Fitting a nanobody to a bacterial Hsp70

A site that mixes charged and oily side chains poses an awkward chemical problem. Covering the oily patches releases water, which is generally favorable, but covering a charge costs energy unless it finds a new partner. The target here, a bacterial Hsp70 family protein or possibly one domain of it, presents acids, bases and aromatic rings close together. The structures and binding outcomes that follow are all predictions, with no laboratory measurement behind them.

Target sequence: MGKVIGIDFGTTFSVIAHVNEHGQPEIIPNLESERITPSVIMFEDNLVTVGKIAKQSARAVPEQIVEFVKREMGKSKVEFFRAFNQKDYSPEELSALVLRKLKQDAETYLNEEVTDAVITVPAYFHDAEREATRNAGKIAGLNVLQVMNEPTAAALAYGYRPVG

Starting nanobody sequence: QVKLEESGGGLVQAGGSLRLSCAASERISNIEAMAWFRQAPGAEREFVAVIFWGGGDTYYADSVKGRFTISRDNAKVTVYLQMNNLKREDTAVYFCAVEAFDFSSEYDGTKTYWGQGTQVTVSS

The two are predicted to dock like this:
């Protein structure tokens, strides 16, 4: 069983955290050594880039950029999709690209495999949006232990609770 | 400290209308969304409507679609809820909420600010 992280998957920025060796929540810096990751995706012919570089490229190549995916969570692929490289991406699939980068950055920082996550969501998310969040985590290679309304630090400081 | 203050609630007959307002006591930076929730006696707080700050997209609970309209004042942290064709089932305390990203050096993450609520009572 690998490490557990907390994820604040935000509309504009995302944050990763874990419980450190002293039992306290701690922000995990991303691969760029920053505490926040823009929730922005850039599609290229053979590459998908998430985060700062994608955000910085948004004005130059807006047709290759996906932002604000969280707003579309809970919609089916019929209701919303973005098409790149001959594939239609649902909101869950787009969100999973962001979550995968966060997972990978956490694994680099911790020098260990990360398998489980607690993901925070806005209070206005209902069943469809929460299910979509769990599915996005699964697509990204995470076992989503809990989807919570609380801030990431508070969720990890309290500890996760198995879905009962 | 930021406080959200709701106003515009009251007693109204079924079929009537009310307009709720919510204003922040001070400016909130980096707002992502503003929302209304409601809580009837003995029930859990439930989502009513949300408006996203960028682009102005709106979403509504199925129970209020076509009757309620959420809007905002771009110059202030102020959100409105126009409630038309009110039904007894709409009786509740209505809360506003603001979701914003906090860039503080001690904490990075989403913060939710909640109002104290305003009572809406729909009589027959």
């Amino acid at each position: 069983m690998g490490k557990v992280i907390g994820i604040d998957f935000g509309t504009t920025f995302s944050v990763i955290a874990h419980v450190n060796e002293h039992g306290q929540p701690e922000i995990i810096p991303n691969l760029e050594s920053e505490r926040i990751t823009p929730s922005v995706i850039m599609f290229e012919d053979n590459l998908v880039t998430v985060g700062k570089i994608a955000k910085q490229s948004a004005r130059a190549v807006p047709e290759q950029i996906v932002e604000f995916v969280k707003r579309e969570m809970g919609k089916s692929k019929v209701e919303f999709f973005r098409a790149f490289n001959q594939k239609d991406y649902s909101p869950e699939e787009l969100s999973a690209l962001v979550l995968r980068k966060l997972k990978q950055d956490a694994e680099t920082y911790l020098n260990e495999e990360v398998t489980d996550a607690v993901i925070t969501v806005p209070a206005y998310f209902h069943d469809a949006e929460r299910e979509a969040t769990r599915n996005a985590g699964k697509i990204a290679g995470l076992n989503v232990l809990q989807v919570m309304n609380e801030p990431t630090a508070a969720a990890l400081a309290y500890g996760y609770r198995p879905v009962g | 400290q930021v406080k959200l203050e709701e106003s515009g609630g009251g007693l109204v007959q079924a079929g009537g209308s009310l307009r709720l307002s919510c204003a922040a006591s001070e400016r909130i930076s980096n707002i992502e969304a503003m929302a209304w929730f409601r809580q009837a006696p003995g029930a859990e707080r439930e989502f009513v409507a949300v408006i996203f700050w960028g682009g102005g997209d709106t979403y509504y609970a199925d129970s209020v679609k076509g009757r309620f309209t959420i809007s905002r004042d771009n110059a202030k942290v102020t959100v409105y809820l126009q409630m038309n064709n009110l039904k007894r089932e709409d009786t509740a305390v209505y809360f506003c909420a603001v979701e914003a990203f906090d860039f503080s050096s001690e904490y990075d993450g989403t913060k939710t600010y909640w109002g104290q609520g305003t009572q809406v009572t729909v009589s027959s």

Numbering runs sequentially along each chain and follows no antibody scheme. At the start, the nanobody's Ala33, Phe37, Phe47, Val50 and Phe52 surround target Tyr124. Its third binding loop, CDR3, reaches the target's Phe13, Val15 and Ile36, along with the charged Asp8, Arg35 and Lys70. Every substitution is made in the nanobody, and each step is compared with the running best.

The first step pairs Gly54→Asp in CDR2 with Thr110→Asp in CDR3, and predicted affinity increases. Position 54 keeps its backbone hydrogen bond to target Arg71. Asp110 keeps a backbone hydrogen bond to target Asp8, but trades threonine's additional hydrogen bond for packing against that residue. Bringing like charges together would normally be unfavorable, so the contacts do not readily explain the gain, and neither substitution can be credited alone. Both are carried forward.

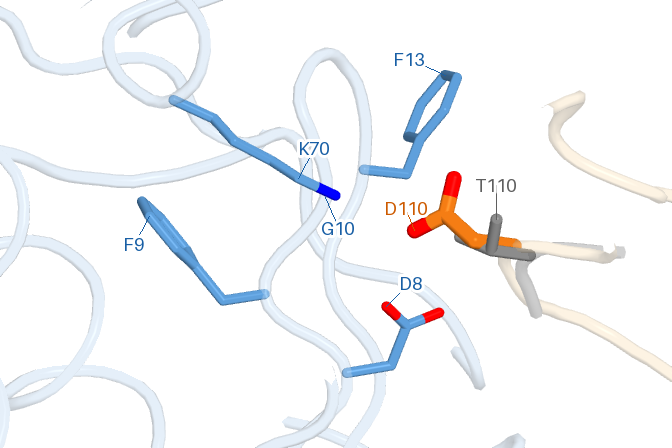
Thr110→Asp near target Asp8, Phe13 and Lys70, with the old side chain gray, the new one orange and target residues blue. The close-ups each come from a single predicted structure, whose polar contacts are dashed; some don't hold up in repeat predictions, and the text doesn't count them.

Phe103→Tyr comes next, together with the reversal Asp110→Thr. Computed binding goes down. Tyr103 still rests against target Ile36 but loses Phe13, while Thr110 recovers its extra hydrogen bond to Asp8. Either change could be responsible, and the running best keeps Phe103 and Asp110.

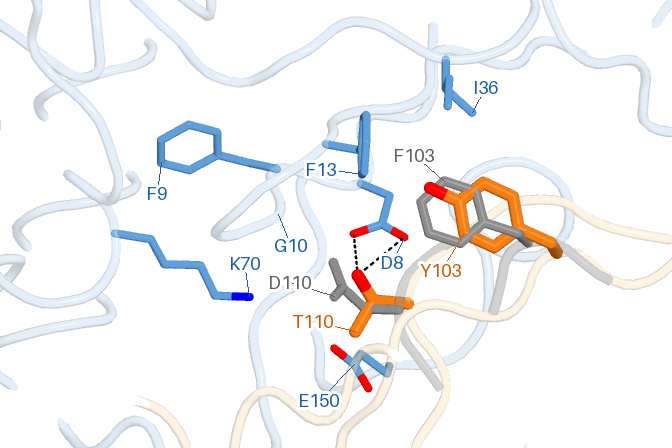
Asp110→Thr and Phe103→Tyr with target Asp8, Phe13 and Ile36.

Glu99→Tyr, in CDR3, is predicted to diminish binding. In the running best, the glutamate lies against target Pro122 and Tyr124. Tyrosine does the same, but nanobody Ala33 loses its contact with Tyr124. The larger ring may disturb a cluster that is already well filled, and Glu99 stays.

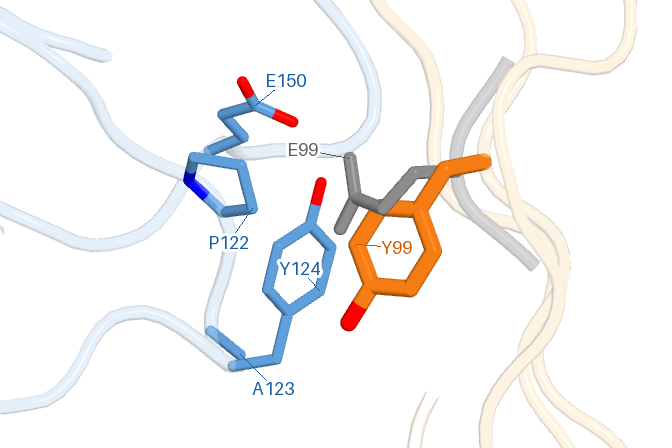
Glu99→Tyr beside target Pro122, Ala123 and Tyr124.

With Asp110→Lys, predicted affinity decreases sharply. Swapping an acid for a base next to target Asp8 looks attractive on paper, yet the model cannot place this variant on the target with confidence. There are no trustworthy new contacts to read, though lysine may simply be too long for the space that aspartate occupies.

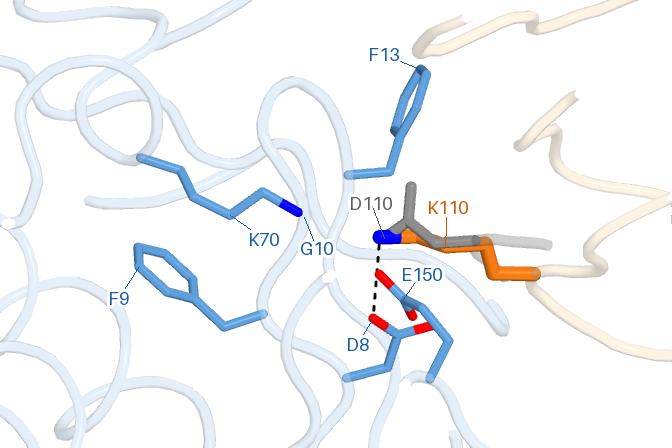
Asp110→Lys among target Asp8, Lys70 and Glu150.

Asp110→Glu ranks lower as well. It preserves the charge and adds just one methylene group, but again the modelled complex is uncertain. Since longer side chains of either charge fare worse, a compact residue seems to matter beside target Asp8. Asp110 remains.

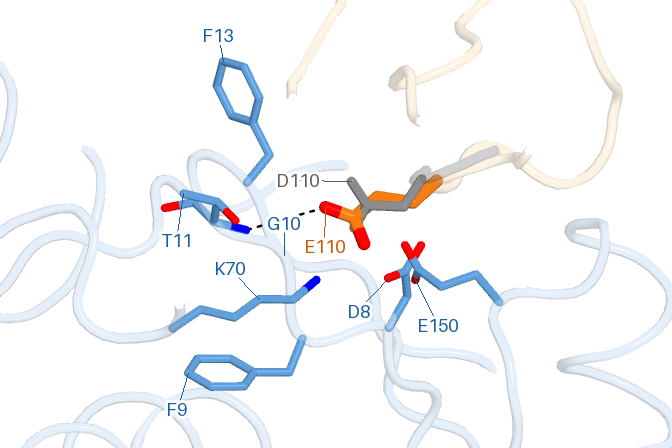
Asp110→Glu with target Asp8, Thr11, Lys70 and Glu150.

Phe101→Tyr adds a hydroxyl to a CDR3 ring, and predicted binding is greatly reduced. The phenylalanine nestles against target Phe13, Val15 and Ile36, while the tyrosine variant yields no reliable binding geometry. Such an oily pocket plausibly lacks the room or the polar partner that a hydroxyl needs, so Phe101 is retained.

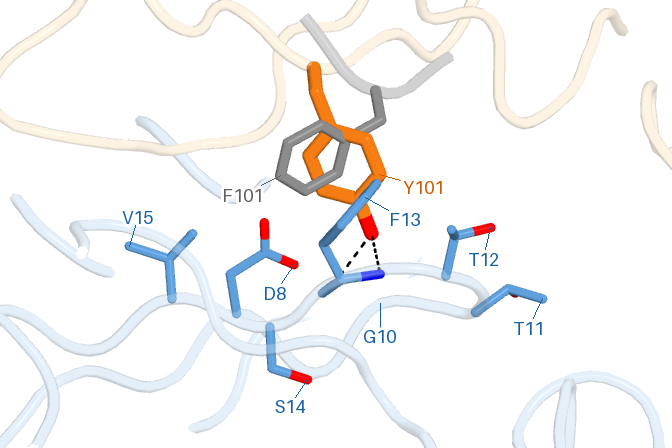
Phe101→Tyr near target Asp8, Phe13 and Val15.

Further along CDR3, Asp108→Pro is predicted to boost binding substantially. The aspartate forms a salt bridge with target Arg35 and touches Ile36. Proline gives up the bridge and lies against Ile27, Arg35 and Ile36. Its nonpolar ring probably suits the isoleucines and the hydrocarbon stem of the arginine, and it may also stiffen the loop. A salt bridge, which must compete with water, is not always the best use of a position. Pro108 joins the running best.

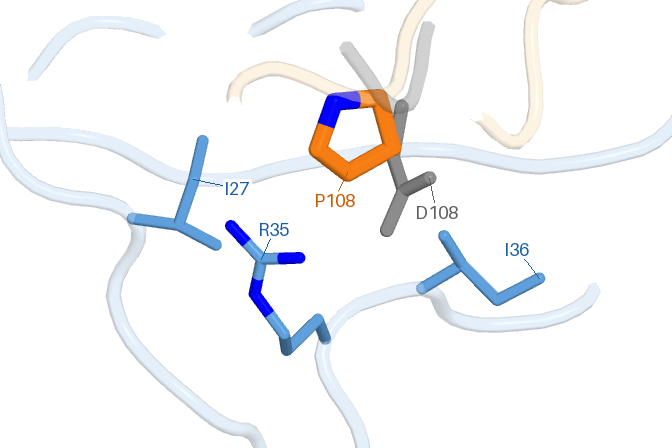
Asp108→Pro against target Ile27, Arg35 and Ile36.

Computed binding goes down steeply with Phe101→Gln. Glutamine makes a hydrogen bond to the backbone of target Phe13, but the ring's packing against Phe13, Val15 and Ile36 disappears. Nanobody Glu32 also loses a hydrogen bond to target Thr12. Taken with the tyrosine result, this suggests that the pocket prefers a wholly nonpolar occupant, and Phe101 stays.

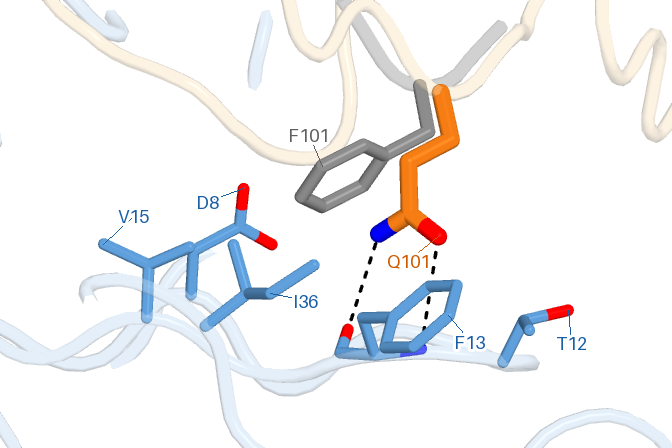
Phe101→Gln with target Phe13, Val15 and Ile36.

In CDR1, Glu32→Met ranks far lower and is dropped. Glutamate both presses against target Thr12 and hydrogen bonds to it, whereas methionine only grazes it. The two side chains are of broadly similar length, so the loss probably reflects the missing carboxylate in a polar part of the site.

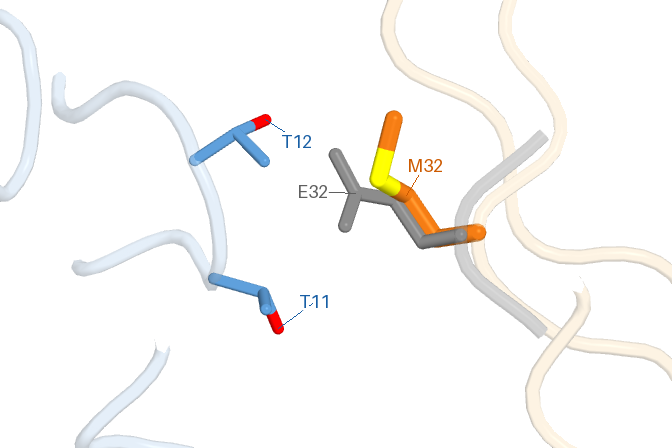
Glu32→Met beside target Thr11 and Thr12.

The next step combines Asp54→Glu with Lys111→Tyr in CDR3, and predicted affinity decreases a great deal. Asp54, by now only brushing target Arg71, gives way to a glutamate that reaches Phe68 and makes a backbone hydrogen bond to Arg71. Position 111 exchanges a faint contact with target Pro151 for an equally faint one with Tyr124. These contacts do not account for the drop, and the blame cannot be divided. Neither substitution is kept.

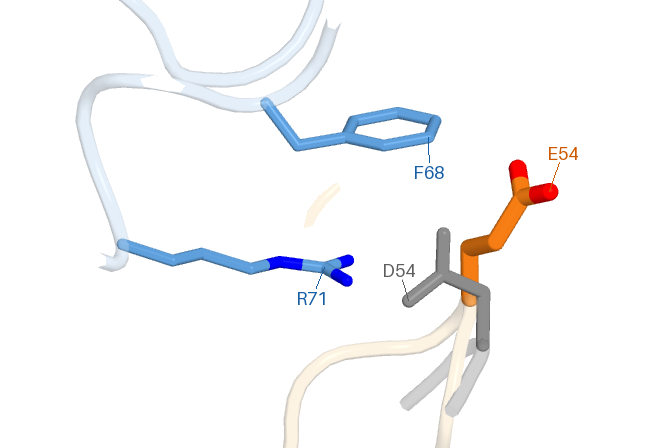
Asp54→Glu near target Phe68 and Arg71.

Predicted binding is improved by Phe52→Ile in CDR2. Isoleucine packs against the same target residues, Arg71 and Tyr124, and the gain comes even though nanobody Glu32 loses its hydrogen bond to Thr12. In the new model, Glu32 and Asp54 both form salt bridges with Arg71. One reading is that a smaller hydrophobic side chain preserves the packing while letting those acids approach the arginine. Ile52 is carried forward.

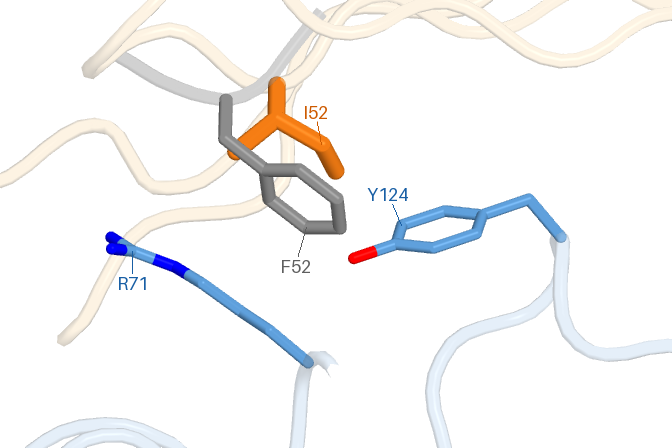
Phe52→Ile with target Arg71 and Tyr124.

At the same position, Ile52→Asp is predicted to diminish binding. Aspartate still touches target Arg71 but no longer Tyr124, and both Glu32 and Asp54 lose their salt bridges to the arginine. Glu32 regains its hydrogen bond to Thr12 and nanobody Tyr107 picks up target Ala153, apparently too little to compensate. Another acid may crowd the existing ones while leaving Tyr124 less covered. Ile52 stays.

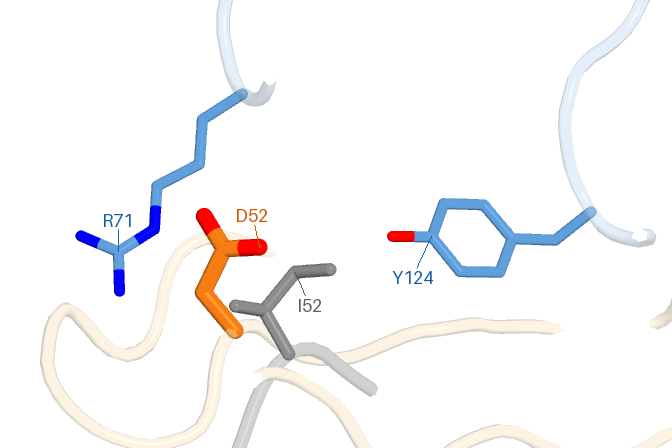
Ile52→Asp next to target Arg71 and Tyr124.

Glu32→Arg reverses a charge, and computed binding goes down markedly. The new side chain lies against target Thr11, as glutamate does, but the salt bridge to Arg71 is gone. Elsewhere, nanobody Glu99 gains a salt bridge to Lys70 and a hydrogen bond to Tyr124, while Lys111 leaves Pro151. Like methionine, arginine lacks the carboxylate that can engage target Thr12 or Arg71, which may explain both results. Glu32 is retained.

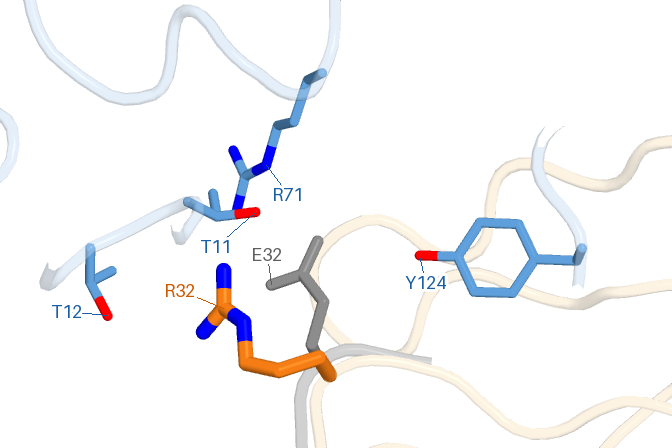
Glu32→Arg among target Thr11, Thr12 and Arg71.

Lys111→Ile ranks lower. In the running best, the lysine lies against target Pro151, whereas isoleucine loses that contact and only skims Glu150. Nanobody Tyr107 gains a contact with target Ala154, but this does not offset the change. A slender, flexible chain may reach the proline better than a branched one or the earlier tyrosine, so Lys111 stays.

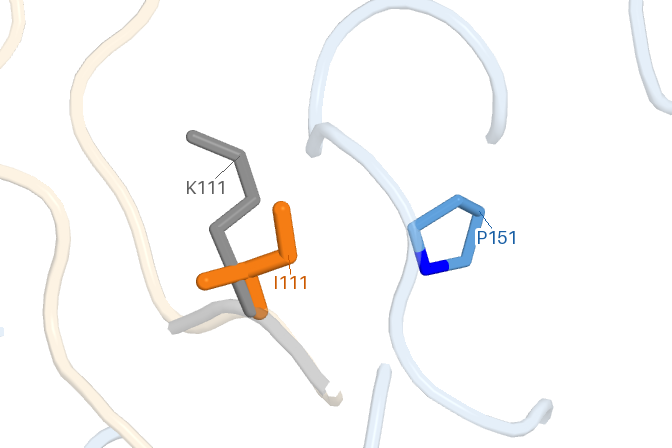
Lys111→Ile beside target Pro151.

With Phe103→Tyr on its own, predicted binding is essentially unchanged. Either ring packs against target Phe13 and Ile36, so a hydroxyl seems to be tolerated here, unlike at position 101. This hints that the earlier paired loss came from Asp110→Thr, although the surrounding design has since changed. The running best keeps Phe103.

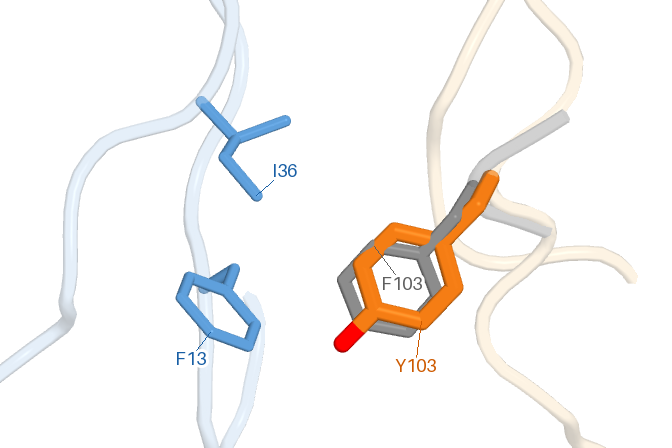
Phe103→Tyr against target Phe13 and Ile36.

Phe103→Asn also leaves predicted affinity about level, and is not adopted. The small polar side chain loses target Phe13 and scarcely reaches Ile36. That so much packing can go at so little cost suggests position 103 contributes little, however convincing its ring looks in the model.

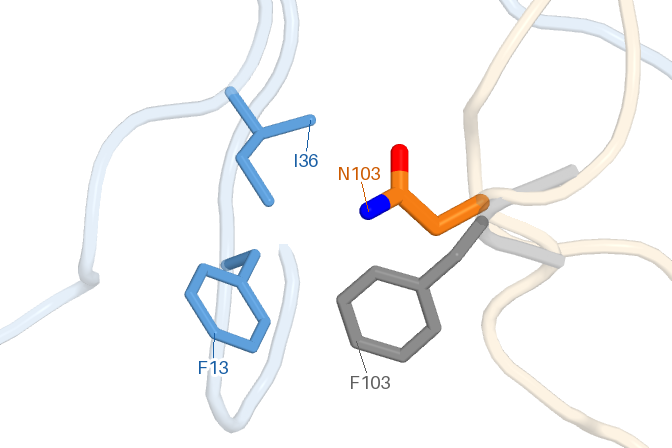
Phe103→Asn with target Phe13 and Ile36.

The overall best design carries Phe52→Ile, Gly54→Asp, Asp108→Pro and Thr110→Asp. Its predicted binding is greatly improved over the start, and its interface is modelled with confidence.

Final nanobody sequence: QVKLEESGGGLVQAGGSLRLSCAASERISNIEAMAWFRQAPGAEREFVAVIIWDGGDTYYADSVKGRFTISRDNAKVTVYLQMNNLKREDTAVYFCAVEAFDFSSEYPGDKTYWGQGTQVTVSS

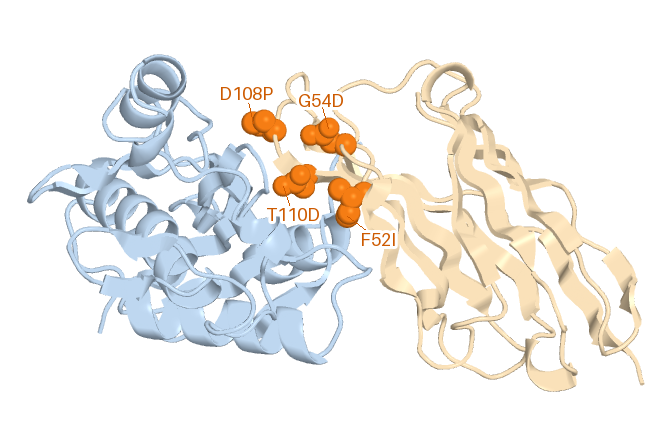
The whole final complex, with the target pale blue, the nanobody pale orange and side chains that differ from the start as orange spheres.

The predictions favor a binder that covers this target's oily patches with well-fitted nonpolar side chains. That means phenylalanine at nanobody position 101 against target Phe13, Val15 and Ile36, proline at 108 against Ile27, Arg35 and Ile36, and isoleucine at 52 against Arg71 and Tyr124. Nanobody Ala33, Phe37, Phe47, Val50 and Trp114 complete the cover over target Ala123 and Tyr124, though none of them is varied here.

Among the polar positions, the predictions favor glutamate at 32 facing target Arg71, glutamate at 99 beside Pro122 and Tyr124, a short side chain at 110 beside Asp8, and lysine at 111 against Pro151. Asp54 also pairs with Arg71, but its individual contribution is unresolved, and position 103 is permissive. The changes to avoid are polar groups at 101, an acid at 52, loss of the acid at 32, a bulky ring at 99, a branched side chain at 111 and longer side chains at 110, even when their charge looks complementary.